# Editing an antibody against a thioredoxin

The target is a thiol reductase thioredoxin from Alteribacter.

Target sequence: MIKQNRRTVVFVHTAMCGTCRLAERFLTIVEPMFENVTVVKADISFFPALAGEHKIESVPCVLYFIDGNRVDRQYAVHSVSYLYDTFSRFTTAKEDHT

The site is mostly helical, including G18, T19, R21, L22, R25, F26, T28, I29, P32, M33 and V80, with M16, C17 and S79 in loops. The binder is an antibody Fv.

Starting sequences: VH: QVQLQQPGAELVKPGASVKLSCKASGYNFAYSWMHWVKQRPGHGLEWIGEILPHRGKTNYNEKIQKKATLTADKSSSTAFMQLSSLTSEDSAVYYCARDDELLELDVWGAGTTVTVSS VL: DILLTQSPAILSVSPGERVSFSCRASQSIESSLHWYQQRTNGSPRLLIKYASTLESGIPSRFSGSGSGTDFTLSINSVESEDIANYYCQQVFGTPFTFGSGTKLEIK

Computed backbone of the complex, before any changes:
């Protein structure tokens, strides 16, 4: 049985947020460039516990998980190339034991 | 040099369909949103919708009767808008415009004038 | 939908005068507002992005200000080439609506 690393990106946002809309548009462009990454959206108003658990102080916020463990948290989602570079590093990150 | 080329005019009969083209050059067509905007004579600008050519994702102005279907052909760097069931209300200039990633429409085509006449 | 109200419909000024264009949103749009110029028989041309940032290649006599619901485009010394229609557009939420426009005329 081959064990796969599960990479999940959680986009944390609210409905009435202009910068969240731009960040979502950047993610829409970048996500399909990486086949082994799942992007999930979370409206912080419906998931307030998420803010405390991951110390989220503003939106938009992008959380990066490998096998359910948060490995990164970003607020400055300024461009497609910034996200592409982050996704590239995120998808090539080495595991501790493999 | 970023350019968007549109045909100048289309004359169509009521009830017919027309497919308008917007040929892009000078940038990465697949990964930039393309917007479509309608302008009737004596009226302002009306946002129709947008397409991201990479996977053909679209967003439409849902407050307008569904007249438009947006498609894109990555191999020819051409965006298309098909207008169906045409009436005189569809007589207008139709622009394509490039999104520079930041929802800024920084390059526009010259527009295609559609005239619906019996 | 977010409605944009532009006033007045027509501005008539003498060459060299300062002129201001008003755009009011039906709800707060933060600074998510752009201004476009459209000359007769021309395509729209981006002037000001996100309320106050001048687009590259646009003359410095153009400026923008405002946030929330009230926005202003200004030309500090009007030239004959500025005869055009001016439109605001909000990009805060879909549909990305335009204002009805203000026509600038030179006396």
């Amino acid at each position: 049985m081959i064990k796969q690393n599960r990479r999940t990106v959680v986009f944390v946002h609210t409905a009435m947020c202009g910068t969240c809309r731009l960040a979502e548009r950047f993610l829409t462009i970048v996500e399909p460039m990486f086949e082994n990454v799942t992007v999930v959206k979370a409206d912080i108003s419906f998931f307030p516990a998420l803010a405390g658990e991951h110390k989220i102080e503003s939106v938009p916020c992008v959380l990066y998980f490998i096998d359910g463990n948060r490995v990164d948290r970003q607020y400055a989602v300024h461009s497609v190339s910034y996200l592409y570079d982050t996704f590239s590093r995120f998808t090539t990150a080495k595991e501790d034991h493999t | 040099q970023v350019q968007l080329q549109q045909p100048g005019a289309e004359l169509v009969k009521p009830g017919a369909s027309v497919k308008l083209s917007c040929k892009a050059s000078g940038y990465n067509f697949a990964y930039s949103w393309m917007h479509w905007v309608k302008q009737r004579p004596g009226h302002g600008l009306e946002w129709i919708g947008e397409i991201l050519p990479h996977r053909g994702k679209t967003n439409y102005n849902e407050k307008i009767q569904k007249k438009a279907t947006l498609t894109a052909d990555k191999s020819s760097s051409t965006a298309f808008m098909q207008l169906s069931s045409l009436t005189s209300e569809d007589s207008a200039v139709y622009y394509c415009a490039r999104d520079d990633e930041l929802l800024e429409l920084d390059v526009w085509g010259a527009g295609t004038t559609v005239t619906v006449s019996s | 939908d977010i409605l944009l109200t532009q006033s007045p419909a027509i501005l008539s000024v003498s060459p060299g005068e300062r002129v201001s264009f008003s755009c009011r949103a039906s709800q707060s749009i933060e600074s998510s507002l752009h201004w476009y110029q459209q000359r007769t028989n021309g395509s729209p041309r981006l002037l000001i992005k996100y309320a106050s940032t001048l687009e590259s290649g646009i003359p410095s006599r153009f400026s923008g200000s405002g946030s929330g619901t009230d926005f202003t485009l200004s030309i500090n010394s009007v030239e004959s080439e500025d005869i055009a229609n001016y439109y605001c557009q909000q990009v805060f939420g879909t549909p990305f609506t335009f204002g009805s426009g203000t026509k600038l005329e030179i006396k």

H: and L: mark the binder's heavy and light chains, each numbered sequentially; unprefixed residues belong to the target. Each design edits the incumbent, the best design so far, and is compared with it. All structures and outcomes here are computed, not measured.

## Design 1: H:L103Y, L:Y50M, L:T94Q

Do these edits reduce the binder's hold on the target?

Prediction: Yes, greatly. In the incumbent, H:L103 in CDR-H3 rests against L22 and R25, while L:Y50 grazes L22 and L:T94 grazes R21. The variant has no reliable pose. Tyrosine may crowd the leucine's space, but no edit is isolated.

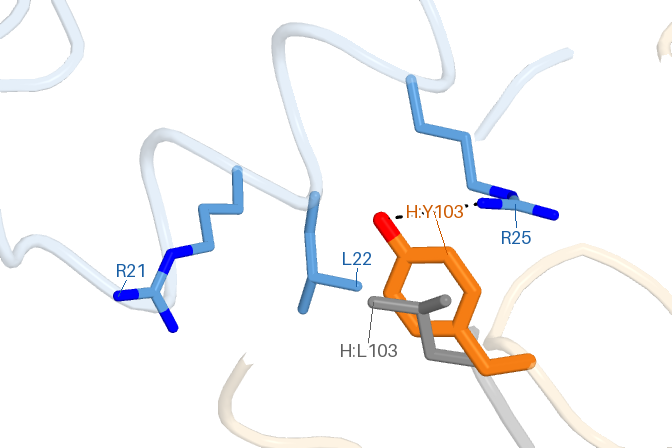
H:L103Y near target R21, L22 and R25, with the old side chain gray, the new one orange and target residues blue. Here and below, any dashes link polar atoms that lie close in one sampled model; the discussion ignores those that don't recur across predictions.

## Design 2: H:L52Q, L:F92E

If this variant were made, would it lose grip?

Prediction: Yes, its grip would loosen sharply. H:L52 in CDR-H2 covers T28 and I29, and L:F92 in CDR-L3 covers M16 and G18. The model cannot place the variant confidently; polar replacements probably suit these nonpolar contacts poorly.

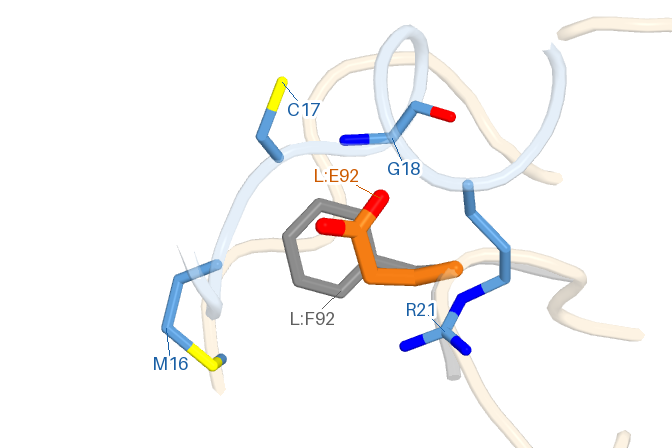
L:F92E, overlaid on the earlier pose, near target M16, C17, G18 and R21.

## Design 3: L:S32F

Predict the consequence of L:S32F for target engagement.

Prediction: Probably stronger engagement. Serine in CDR-L1 hardly reaches G18, whereas phenylalanine lies against G18 and T19. Glycine leaves the helix surface exposed, which plausibly suits a flat ring. This design becomes the incumbent.

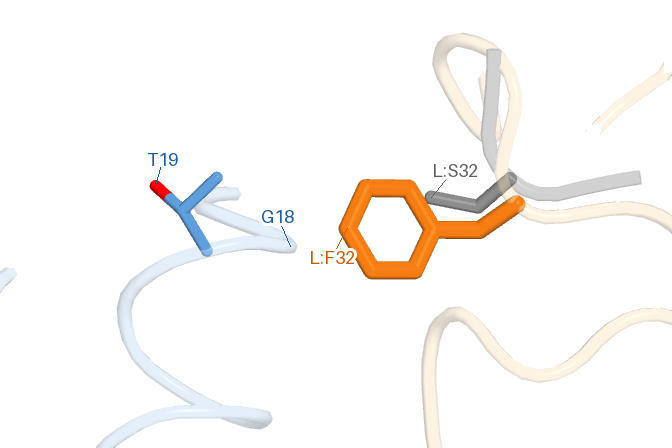
L:S32F beside target G18 and T19.

## Design 4: H:W33F, H:L103W, L:F96L

Do these edits weaken the binder's hold?

Prediction: No, the hold is about the same. In CDR-H1, H:F33 keeps tryptophan's contact with R25 and adds T28 and I29. H:W103 keeps R25 but trades L22 for R21, and the faint contact at L:96 moves from R25 to R21. Gains and losses may cancel, and the incumbent stays.

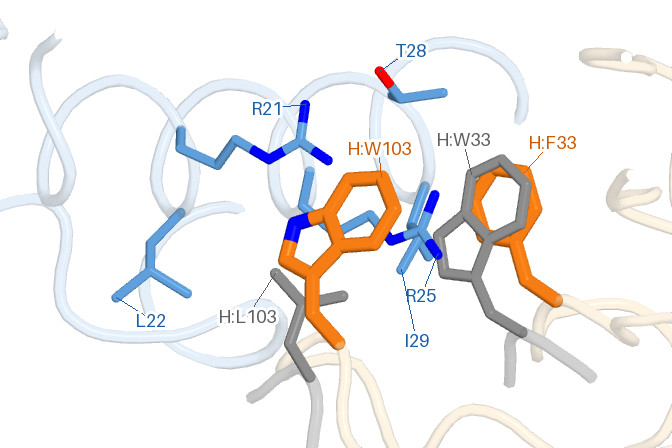
H:W33F and H:L103W among target R21, L22, R25, T28 and I29.

## Design 5: H:L103W

Would a variant with only this edit lose grip?

Prediction: Yes, severely. Replacing the leucine against L22 and R25 leaves no dependable pose. Tryptophan is probably too bulky here, and the smaller residues at H:33 and L:96 may have compensated in design 4.

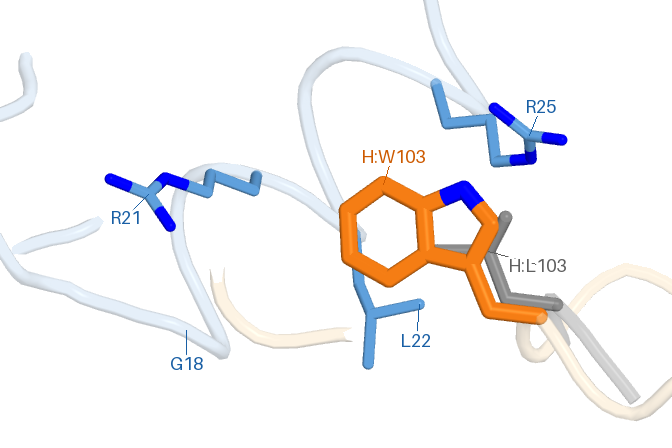
H:L103W near target G18, R21, L22 and R25.

## Design 6: H:Y31G, L:S28R, L:F92H

Predict how these edits affect engagement.

Prediction: Probably far weaker engagement. Glycine removes the CDR-H1 ring covering I29 and M33, histidine puts a more polar ring where L:F92 meets M16, C17, G18 and R21, and arginine replaces a serine that brushes M16. The pose becomes uncertain, perhaps through lost hydrophobic contact.

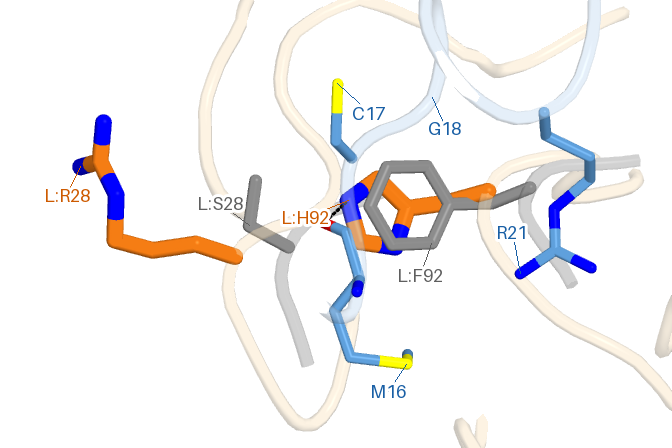
L:F92H and L:S28R near target M16, C17, G18 and R21.

## Design 7: H:L52K, H:H54Y

Does this pair reduce the binder's hold?

Prediction: Yes, by a wide margin. Lysine brings charge to the leucine's place on T28 and I29, and tyrosine enlarges the ring against P32. No credible pose emerges, and either edit could be responsible.

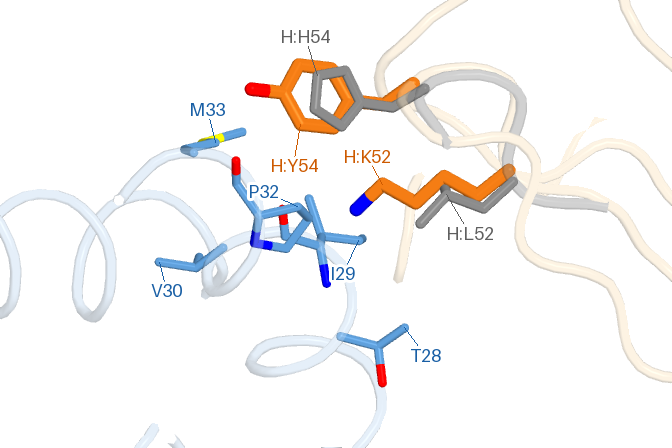
H:L52K and H:H54Y, overlaid on the earlier pose, near target T28, I29, P32 and M33.

## Design 8: H:E101L, H:L103Y, L:F92H

If made, would this variant lose grip?

Prediction: Yes, its grip would be much looser. H:E101 in CDR-H3 hydrogen-bonds to the V80 backbone, which a leucine side chain cannot do. The other edits disturb packing near L22 and M16, and both appear in earlier poorly scoring designs. With no settled pose, their shares are unclear.

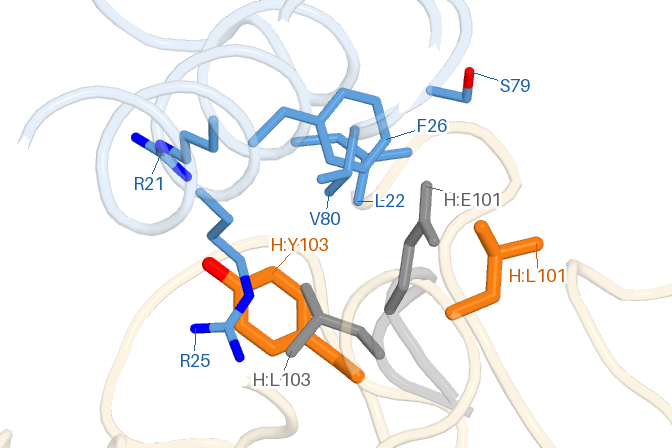
H:E101L and H:L103Y, overlaid on the earlier pose, near target L22, R25, F26 and V80.

## Design 9: H:L52Q, L:F32L, L:G93K

What do these edits do to engagement?

Prediction: Probably a large loss. They make the contact with T28 and I29 polar, remove the ring on G18 and T19, and put a positive charge near R21, which glycine only skims. Any could plausibly contribute, and the variant's placement is unresolved.

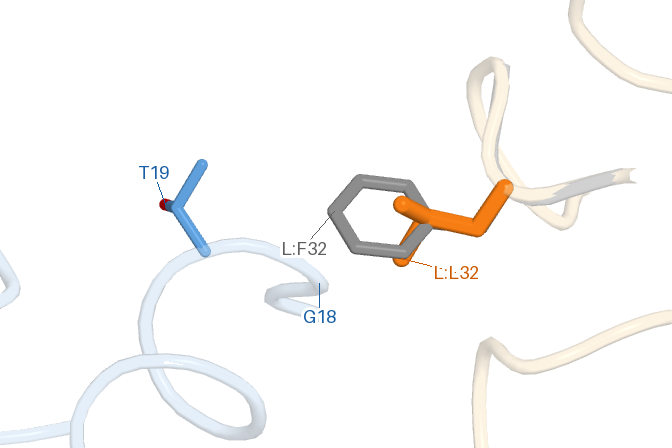
L:F32L, overlaid on the earlier pose, near target G18 and T19.

## Design 10: H:W33F, L:T94D, L:F96L

Do these edits reduce the hold on the target?

Prediction: No, the hold becomes firmer. Threonine at L:94 in CDR-L3 has no steady contact, but aspartate forms a salt bridge with R21. H:F33 keeps R25 and adds I29, while L:L96 brushes R21 instead of R25. H:L103 shifts from L22 to R21, and the backbone hydrogen bond to R21 passes from L:F92 to L:V91.

Charge pairing is a plausible explanation, though no edit is isolated. All three enter the incumbent.

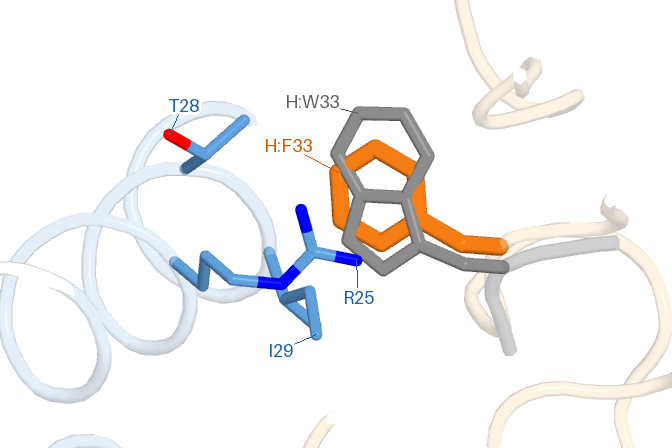
H:W33F beside target R25, T28 and I29.

## Design 11: H:E101D

Would this variant lose grip?

Prediction: No, its grip stays about the same. The shorter acid keeps V80 and adds I29, while L:Y50 loses L22. Either acid appears to fit, and the incumbent keeps glutamate.

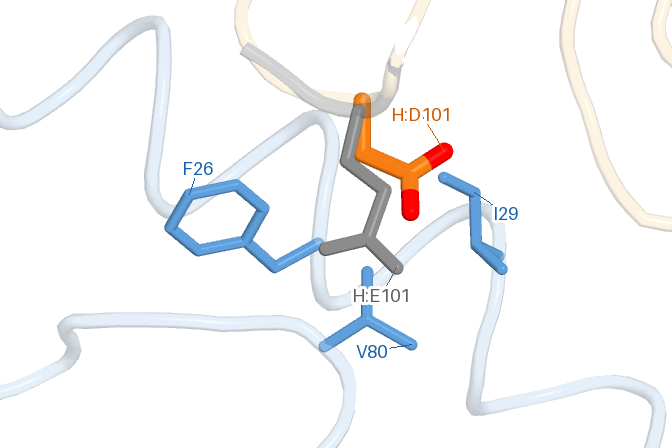
H:E101D near target F26, I29 and V80.

## Design 12: H:F33E, H:L102D

Predict the consequence of this pair for engagement.

Prediction: Probably much weaker engagement. H:F33 lies against R25 and I29, and H:L102 in CDR-H3 against F26. With acids there, the model finds no trustworthy pose. Burying charge against hydrophobic side chains is likely costly, even with an arginine nearby.

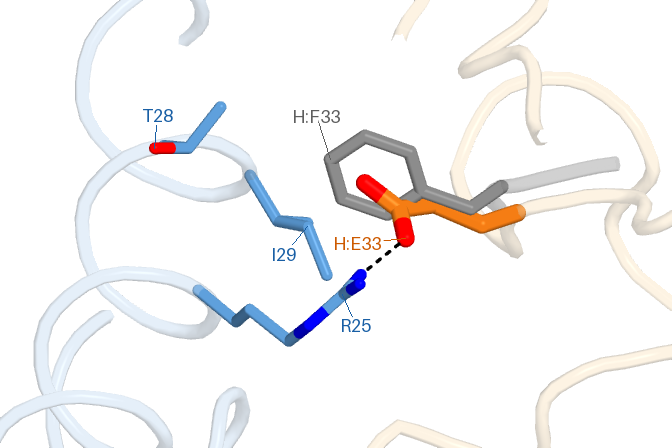
H:F33E near target R25, T28 and I29.

## Design 13: H:L102I, L:F92L

Does this pair loosen the binder's hold?

Prediction: No, the hold is essentially unaffected. Isoleucine keeps F26 and adds L22. L:L92 keeps M16, gives up G18 and regains the backbone hydrogen bond to R21. Staying hydrophobic seems sufficient at these positions, but neither edit is carried forward.

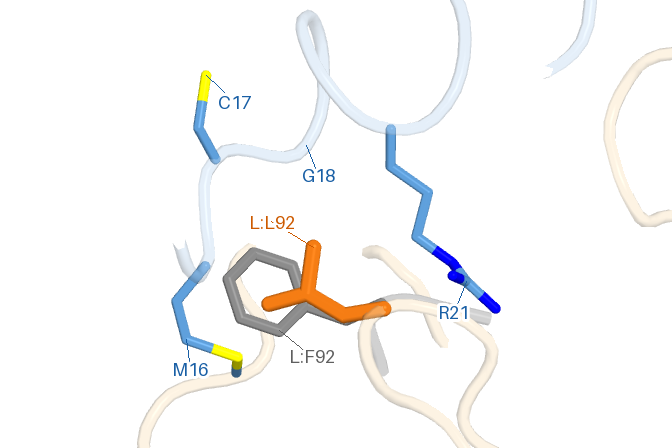
L:F92L near target M16, C17, G18 and R21.

## Design 14: L:G93W

If made, would this variant lose grip?

Prediction: Yes, its grip would loosen. Glycine in CDR-L3 only skims R21, while tryptophan presses against A15, M16, C17 and R21. However, the hydrogen bonds from L:E30 to the G18 backbone and from the L:V91 backbone to R21 disappear. The added bulk apparently costs more than it gains.

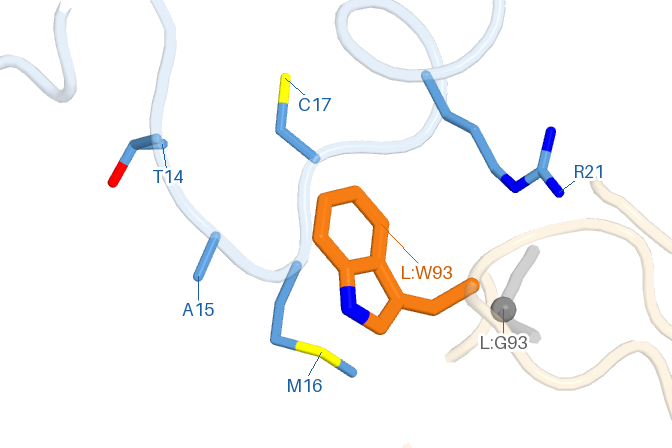
L:G93W near target A15, M16, C17 and R21.

## Design 15: H:D100V, L:G93S

Predict how this pair affects engagement.

Prediction: Probably stronger engagement. Aspartate at H:100 in CDR-H3 has no steady contact, and valine just reaches I29. L:S93, like glycine, only grazes R21. These light contacts explain little, so the benefit may be indirect: neighbouring H:E101 regains F26 and its hydrogen bond to the V80 backbone, and H:F33 adds T28. Both edits join the incumbent.

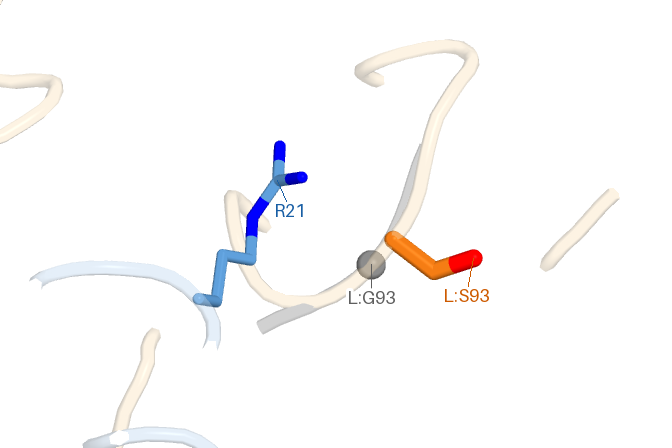
L:G93S beside target R21.

## Design 16: H:K57L, H:L103W

Do these edits reduce the binder's hold?

Prediction: Yes, the hold is reduced. Leucine at H:57 in CDR-H2 largely gives up lysine's contact with T28, while H:W103 meets R21 and R25 as leucine does. Despite gains around those arginines, H:Y31 loses I29, H:L52 loses T28 and H:E101 loses its bond to V80. The incumbent stays.

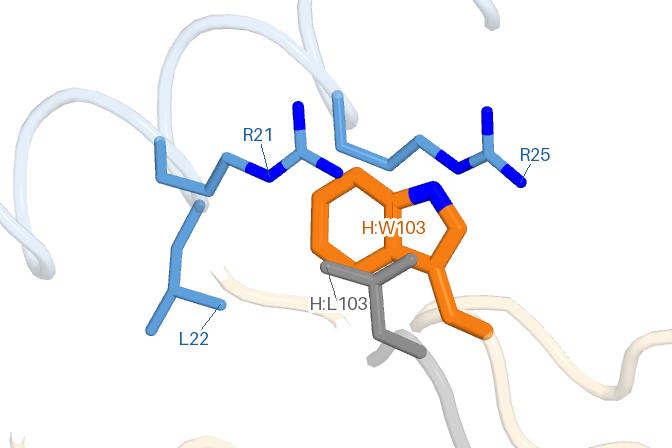
H:L103W near target R21, L22 and R25.

## Design 17: H:L103W

Would the current incumbent lose grip with this edit alone?

Prediction: Yes, its grip would loosen. Tryptophan keeps R21 and R25, but H:Y31 again loses I29 and H:E101 its bond to V80, so these losses do not require H:K57L. The larger ring probably displaces its neighbours, even with smaller residues at H:33 and L:96.

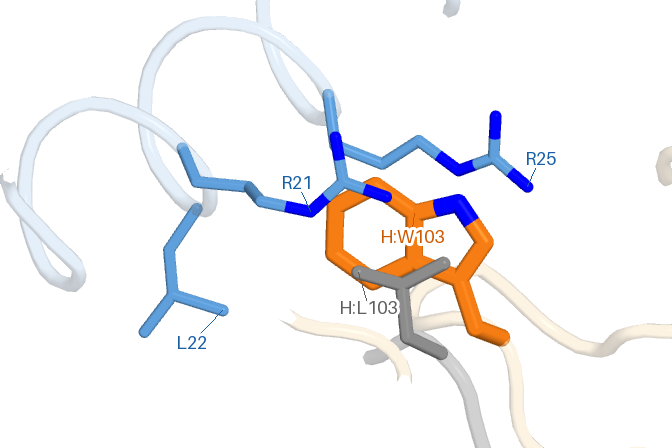
H:L103W beside target R21, L22 and R25.

## The resulting binder

Design 15 is the overall best, with far stronger predicted binding than the start and a confidently modelled interface. It carries H:W33F, H:D100V, L:S32F, L:G93S, L:T94D and L:F96L.

Final sequences: VH: QVQLQQPGAELVKPGASVKLSCKASGYNFAYSFMHWVKQRPGHGLEWIGEILPHRGKTNYNEKIQKKATLTADKSSSTAFMQLSSLTSEDSAVYYCARDVELLELDVWGAGTTVTVSS VL: DILLTQSPAILSVSPGERVSFSCRASQSIESFLHWYQQRTNGSPRLLIKYASTLESGIPSRFSGSGSGTDFTLSINSVESEDIANYYCQQVFSDPLTFGSGTKLEIK

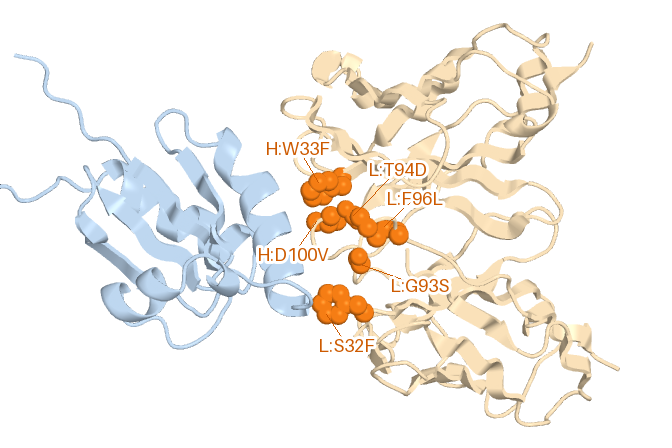
The final complex, with the target pale blue, the binder pale orange and side chains that differ from the start as orange spheres.

## What this target wants

The predictions favor acids positioned to pair with the arginines: H:E50 and H:D99 with R25, and L:D94 with R21. Hydrogen bonds from H:E101 and L:E30 reach the backbone at V80 and G18, and aspartate serves about equally at H:101.

Around these, the predictions favor hydrophobic cover: rings at H:31 and H:33 over I29, leucine at H:52 on T28 and I29, and leucine or isoleucine at H:102 on F26. On the light chain, they favor phenylalanine at L:32 on G18, the only gain isolated to one edit, and phenylalanine or leucine at L:92 on M16.

They argue against large aromatics at H:103 and L:93, where leucine and a small residue respectively fare better. Polar or charged replacements at H:33, H:52, H:102 and L:92 also look worth avoiding, although those appear only alongside other edits.